Mutating a nanobody against the phosphocarrier protein HPr

The surface this nanobody covers on HPr, a phosphocarrier protein from Bacillota, is mostly helical, with aromatic rings and methionine lying among glutamines and arginines. Every structure and outcome here comes from a model's prediction, not from an experiment.

The target sequence is: MQKLTYKVKKMVGIHARPASALAQFARMYQSDIKLYCQNRCANAKRMVEIMELSIHKDEEILFEICGEDECRVVKALQQYCHSYL

The starting binder is: QVQLVESGGGLVQAGGSLRLSCAASGRTDSAFLRGWFRQAPGKEREFVAVVYISSGSTDYAHSVKGRFTISRDNAKNTVYLQMNSLKPEDTAVYYCAVFEISRSLDGSFYWGQGTQVTVSS

The predicted pose of the binder on its target:
Amino acid sequence: MQKLTYKVKKMVGIHARPASALAQFARMYQSDIKLYCQNRCANAKRMVEIMELSIHKDEEILFEICGEDECRVVKALQQYCHSYL
Amino acid sequence: QVQLVESGGGLVQAGGSLRLSCAASGRTDSAFLRGWFRQAPGKEREFVAVVYISSGSTDYAHSVKGRFTISRDNAKNTVYLQMNSLKPEDTAVYYCAVFEISRSLDGSFYWGQGTQVTVSS
Repeated sequence: MQKLTYKVKKMVGIHARPASALAQFARMYQSDIKLYCQNRCANAKRMVEIMELSIHKDEEILFEICGEDECRVVKALQQYCHSYL
Repeated sequence: QVQLVESGGGLVQAGGSLRLSCAASGRTDSAFLRGWFRQAPGKEREFVAVVYISSGSTDYAHSVKGRFTISRDNAKNTVYLQMNSLKPEDTAVYYCAVFEISRSLDGSFYWGQGTQVTVSS
């Protein structure tokens, strides 16, 4: 299992478009990816679940990654977060 | 829209080398990553190599580290995969991919048609 925390900086919130983009990106990986905000959980591969977290700017999010490619996913998500979140 | 055209596949003996090319047409200025995946018969598509466009950093599947190198030529809007020390288990259809995130935050994957690589023993 790998974990990544990140504080959302670049946008007002993770609404439909950013949620869809994140879900599509996450689906390219084999690992299971869970996304937490304020102790609520979403499957990061499912756009609707991400939206239900209601993530806004300056909130801390946590990814939990488990699978054969989990180390690659952590590296990818770090760059994704810095570029878009 | 982005269109991707792979080339450079073929038949090669074990221990040989091939260089795959993926030329992109259309706009790629919103690309987050460009990479290579492969699919052998009866198996799921698997990750091979990636370059992250902003940082220039690369990553590789464990099975190809030290043998394959991803690179790019921005002037030609082309990504390459140099494949050295090829093994029969490298036999697959190789697909290039682009993941873009537009300024409006729409994310999209684009895939090439695939190019066959066959490594004989």

Residues are numbered sequentially along each chain, not by an antibody scheme, and CDR1, CDR2 and CDR3 are the binder's recognition loops. Each variant is made from, and compared with, the baseline, meaning the best design so far.

What does F32Q do to affinity for the target? It sharply reduces predicted affinity. In CDR1, Phe32 nestles against the target's Phe25, Gln79, Tyr80 and Tyr84, and with glutamine there the binder cannot be placed reliably. A polar amide is probably a poor partner for three aromatic rings.

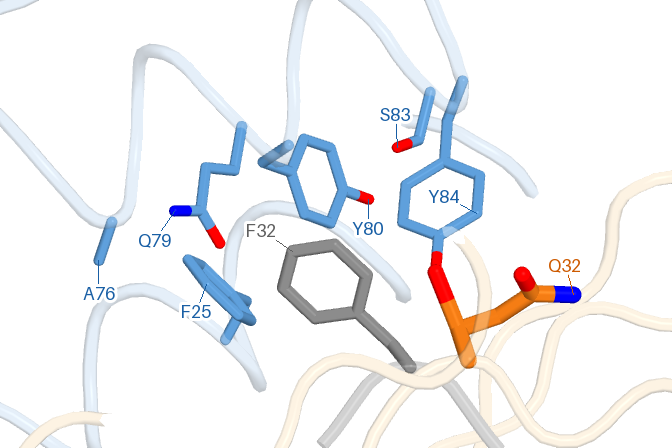
F32Q is shown near target Phe25, Tyr80 and Tyr84, with the old side chain gray, the new one orange and target residues blue. The close-ups each come from a single predicted structure, whose polar contacts are dashed; the text follows the consensus of the predictions, so the two can differ.

Does binding survive G107F intact? No, it is predicted to weaken greatly. Gly107 in CDR3 hydrogen-bonds through its backbone to target Gln24, whereas the variant yields no trustworthy complex. A rigid ring may not fit at this point in the loop.

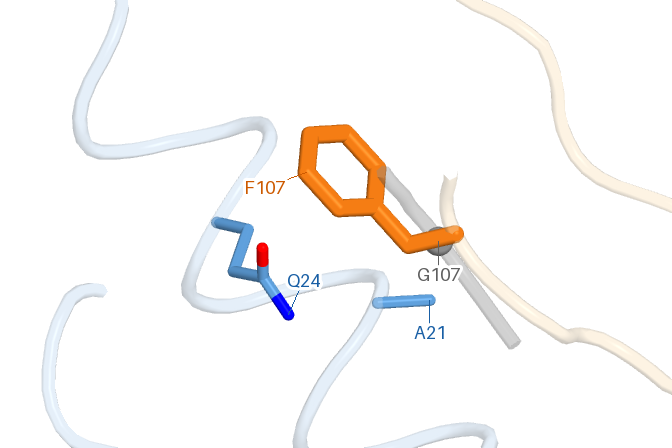
G107F is shown with target Ala21 and Gln24.

Does Y52H damage the interface? Yes, modelled binding suffers badly. Tyr52 in CDR2 rests on target Ala76 and Gln79, and histidine leaves the binder's placement uncertain. Its smaller, more polar ring probably covers this patch less well.

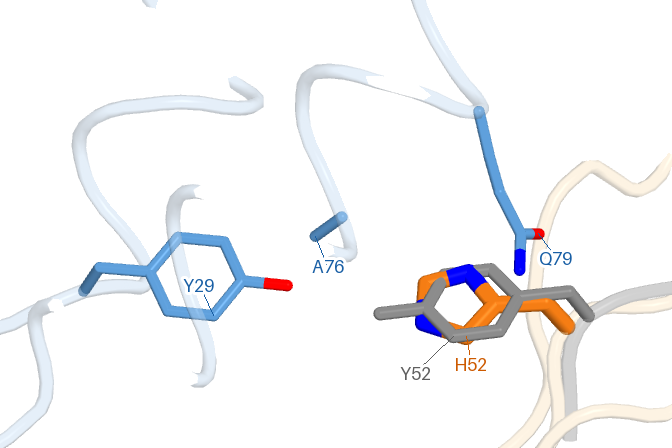
Y52H is shown with target Tyr29, Ala76 and Gln79.

How does G107E affect affinity? Predicted affinity stays about level, so glycine remains. Glutamate only grazes target Gln24, without the backbone hydrogen bond. Binder Phe99 gains contact with target Tyr80, while a hydrogen bond to target Gln79 and packing on target Pro18 and Arg17 disappear. The contacts do not explain why this costs so little.

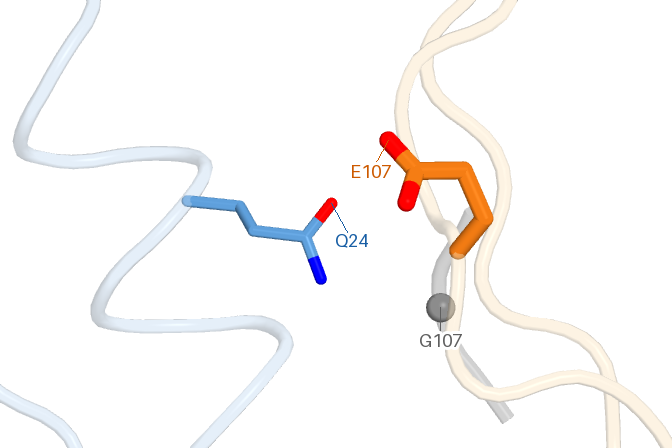
G107E is shown with target Gln24, the old binder laid onto the new pose.

Does binding stay intact with D106N? Yes, the prediction is about the same, and the baseline stands. Asp106 in CDR3 forms a salt bridge with target Arg17, while neutral asparagine keeps only the packing against it. The charge pair seems to add little.

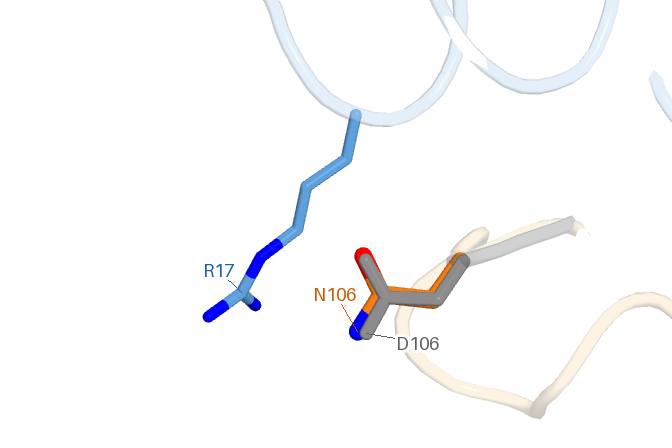
D106N is shown with target Arg17.

Is the interface harmed by F32I? Yes, computed binding is far worse. Phenylalanine's contacts with the target's aromatic cluster give way to no dependable binding arrangement. Isoleucine is hydrophobic but branched, which suggests that this position also needs the size or flatness of a ring.

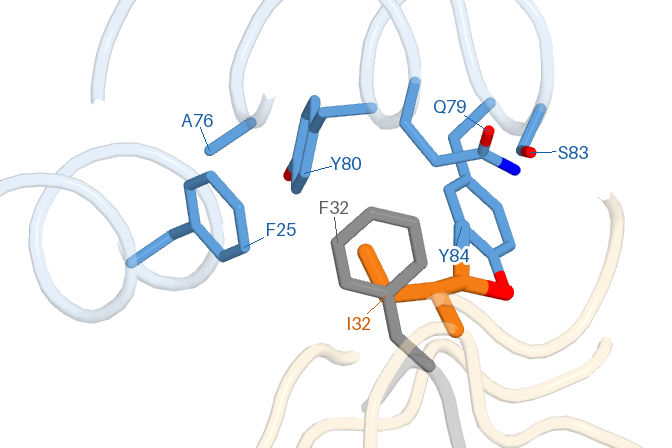
F32I is shown near target Phe25, Tyr80 and Tyr84.

What happens to affinity with F109W? It is predicted to rise, and the mutation joins the baseline. Phe109 in CDR3 touches only target Met28. Tryptophan keeps that contact, reaches target Phe25 and hydrogen-bonds to the backbone of target Gln24. Binder Trp111 also replaces binder Leu33 against Met28, and binder Asp106 loses its packing on target Arg17. The gain plausibly comes from the larger ring and its NH donor, which phenylalanine lacks.

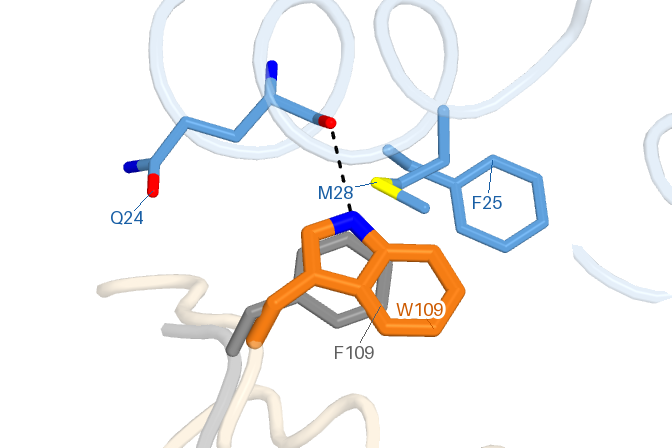
F109W is shown with target Gln24, Phe25 and Met28.

Does binding withstand L105G? Yes, predicted binding improves, and glycine is carried forward. Leu105 in CDR3 leans on target Pro18, whereas glycine merely brushes target Arg17 and Ala21. Binder Ile101 now meets Ala21 and the backbone of binder Ser104 bonds to Arg17, although binder Gly107 loses its bond to target Gln24. Removing leucine may let the loop settle differently.

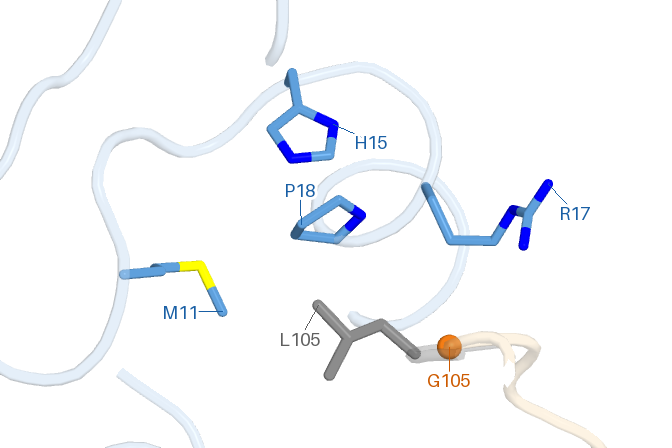
L105G is shown with target Met11, His15, Arg17 and Pro18.

Does Y52F hurt the interface? No, it is expected to benefit binding and enters the baseline. Both rings lie against target Ala76 and Gln79, so the hydroxyl seems dispensable. Binder Asp59 trades a salt bridge with target Lys75 for packing on target Arg72, binder Gly107 regains its bond to target Gln24, and binder Phe32 loses touch with target Ser83. Which shift matters is unclear.

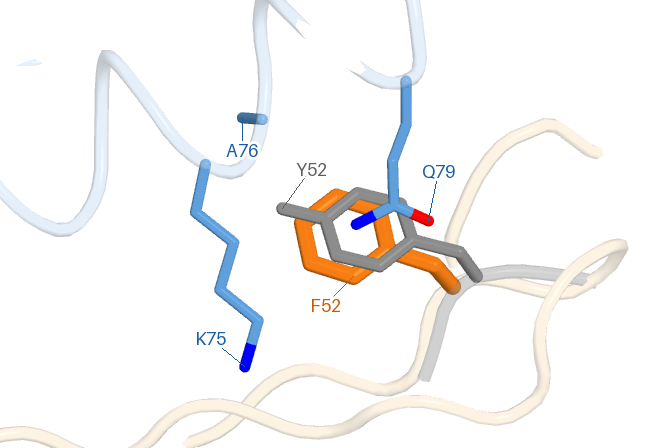
Y52F is shown with target Lys75, Ala76 and Gln79.

What does G107A do to affinity? It lowers computed affinity, so glycine stays. Alanine preserves the backbone bond to target Gln24 and adds contact with target Ala21, so the contacts do not account for the loss. Nor does size alone, since an earlier baseline tolerates glutamate.

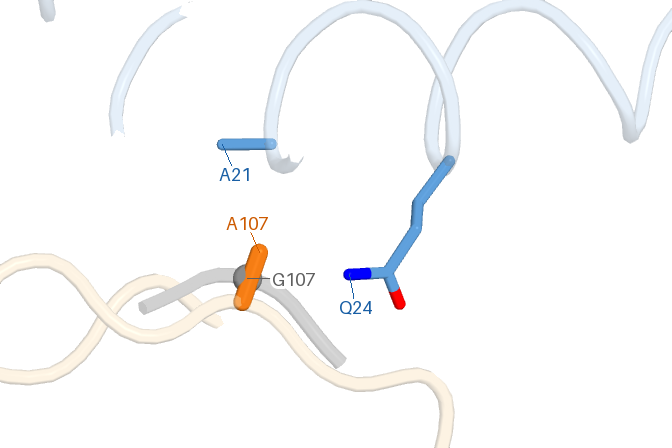
G107A is shown with target Ala21 and Gln24.

Does binding survive D106E intact? Yes, it is essentially unchanged in the model, and aspartate stays. The longer glutamate keeps the charge but loses the salt bridge, scarcely reaching target Arg17. As with asparagine, that bridge appears optional.

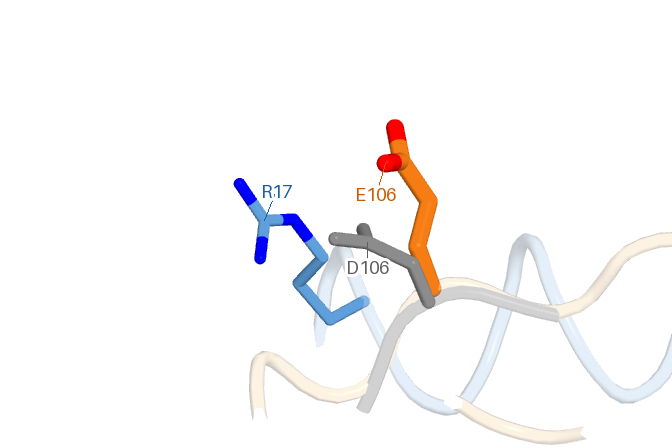
D106E is shown with target Arg17.

Does F52L damage the interface? Yes, predicted binding suffers heavily. Leucine holds on to target Gln79 but loses Ala76, and a new hydrogen bond from binder Ser57 to target Lys75 does not compensate. Together with histidine, this suggests that a broad, largely nonpolar ring is needed to span the patch.

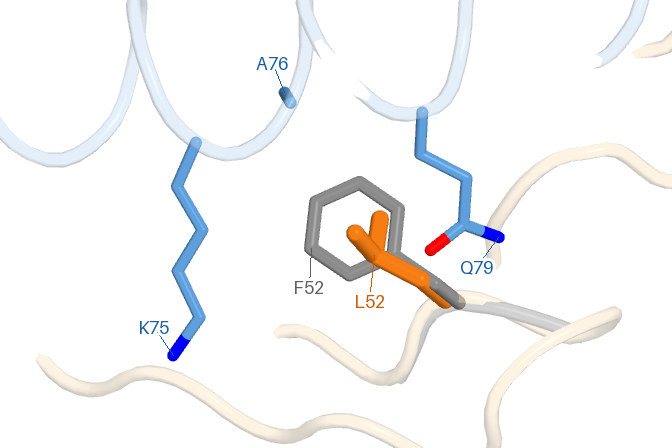
F52L is shown with target Lys75, Ala76 and Gln79.

How does S108H affect affinity? It leaves modelled affinity about where it is, and serine remains. Either residue at this CDR3 position only skims target Gln24, so the side chain probably has little to act on.

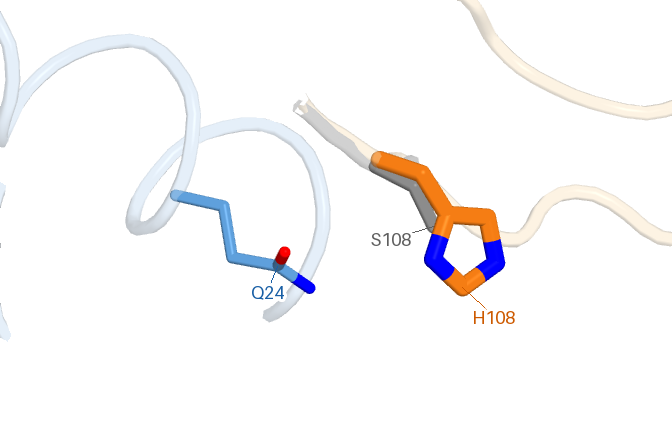
S108H is shown with target Gln24.

Does binding stay intact with F99L? No, it is expected to weaken greatly. Phe99 in CDR3 presses against target Gln24 and Phe25, while leucine meets target Tyr80 instead. Binder Ser104 and Gly107 lose their backbone bonds to the target, and binder Phe47 moves from target Arg72 to Met28. A new salt bridge from binder Asp59 to Arg72 is no rescue. The ring may brace the loop as well as touch the target.

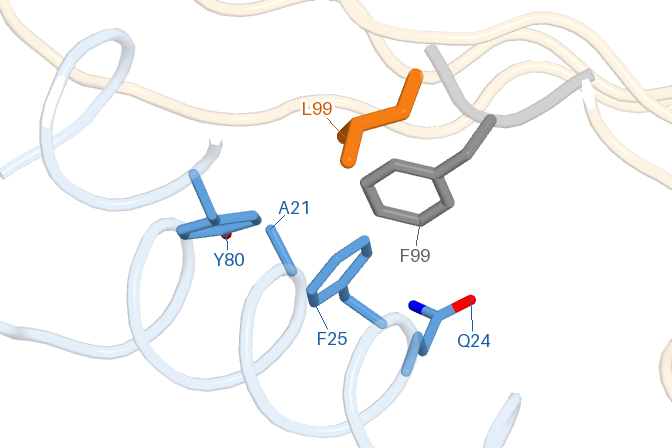
F99L is shown with target Ala21, Gln24, Phe25 and Tyr80.

Is the interface harmed by S30F? No, predicted binding holds, and the baseline is unchanged. Serine and phenylalanine at this CDR1 position both make only glancing contact with target Tyr84, so the added ring apparently finds nothing to grip. Binder Ser104 loses its bond to target Arg17 without evident cost.

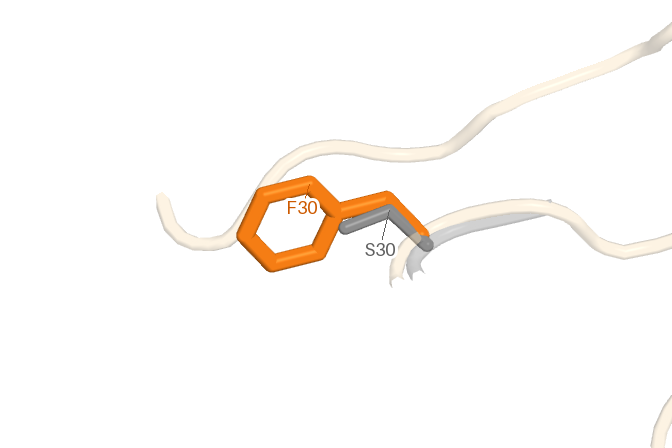
S30F is shown with no target residue close enough to draw.

What happens to affinity with G105R? Computed affinity hardly moves, so glycine stays. Where glycine makes little contact, arginine stretches across target Met11, Arg17, Pro18 and Tyr84, while binder Ser104 loses its bond to Arg17. A positive charge beside Arg17 may offset the extra packing. Bulk alone therefore seems not to explain leucine's poorer showing.

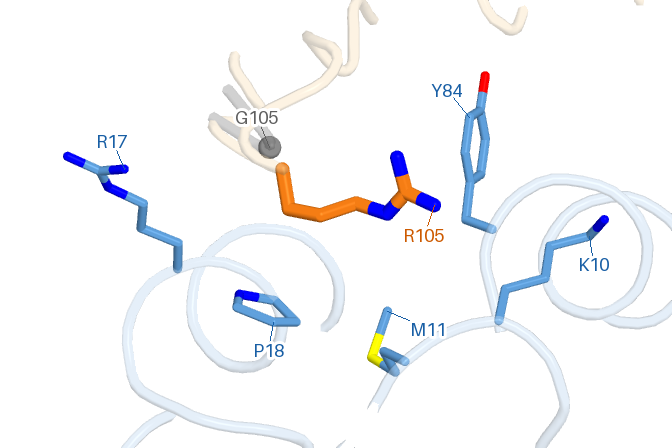
G105R is shown near target Met11, Arg17, Pro18 and Tyr84.

Does binding withstand W109F? No, it weakens in the prediction, and tryptophan stays. Phenylalanine retains target Met28 but gives up Phe25 and the bond to the Gln24 backbone, and binder Trp111 leaves Met28. This reversal supports the value of tryptophan in the newer baseline too.

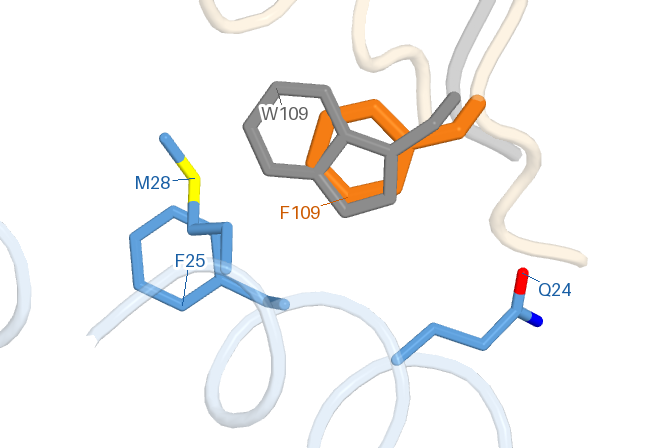
W109F is shown with target Gln24, Phe25 and Met28.

Does F32T hurt the interface? Yes, modelled binding deteriorates severely. Without the ring against target Phe25, Gln79, Tyr80 and Tyr84, no reliable complex emerges. Small, polar threonine probably cannot cover that surface, and like glutamine and isoleucine it has no aromatic face.

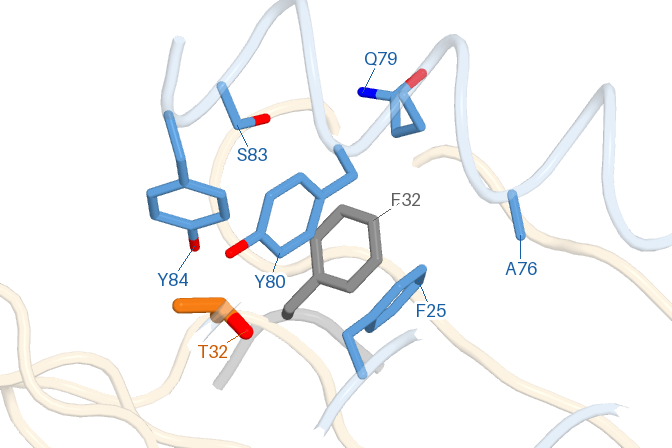
F32T is shown near target Phe25, Tyr80 and Tyr84.

What does F99A do to affinity? It cuts predicted affinity steeply. Alanine abandons target Gln24 and Phe25 and just grazes Tyr84. The binder shifts, bringing its Phe47 and Val50 onto target Met28 and its Phe52 onto target Phe25, while losing contacts with target Arg72, Tyr80 and Arg17. As with leucine, the ring seems necessary to keep the interface organized.

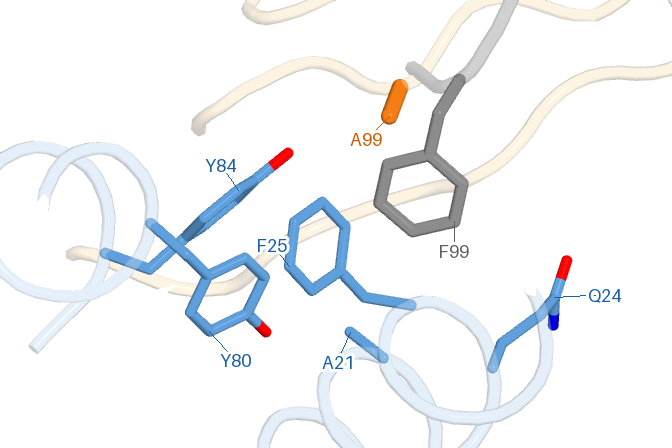
F99A is shown near target Gln24, Phe25, Tyr80 and Tyr84.

The best design overall carries Y52F, L105G and F109W. It has a confidently modelled interface and is predicted to bind far better than the start.

Its sequence is: QVQLVESGGGLVQAGGSLRLSCAASGRTDSAFLRGWFRQAPGKEREFVAVVFISSGSTDYAHSVKGRFTISRDNAKNTVYLQMNSLKPEDTAVYYCAVFEISRSGDGSWYWGQGTQVTVSS

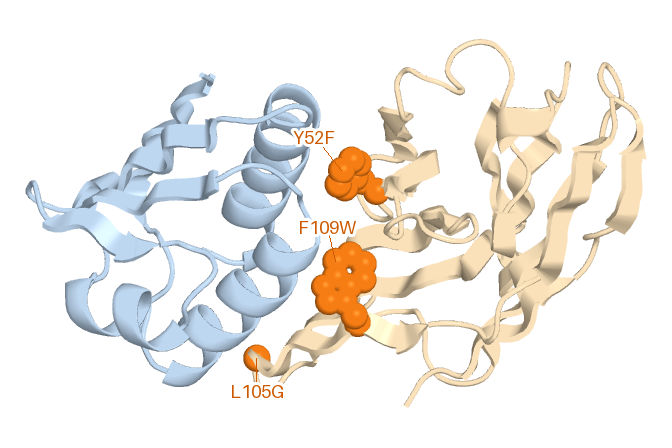
The final complex is shown with the target pale blue, the binder pale orange and side chains that differ from the start as orange spheres.

Against this target, the predictions favor aromatic side chains laid over the helices. The binder does best with Phe32 against target Phe25, Tyr80 and Tyr84, Phe99 against target Gln24 and Phe25, and Phe52 across target Ala76 and Gln79. At binder position 109 they favor tryptophan, which combines packing on target Phe25 and Met28 with a hydrogen bond to the target backbone.

Elsewhere in the binder, glycine or arginine suits position 105, and glycine is the safest choice at 107, although glutamate is tolerated in the starting design. Positions 30, 106 and 108 accept the mutations tried without predicted gain. The predictions argue against leucine at 105, alanine or phenylalanine at 107, and above all against trading the rings at 32, 52 and 99 for smaller aliphatic or polar side chains.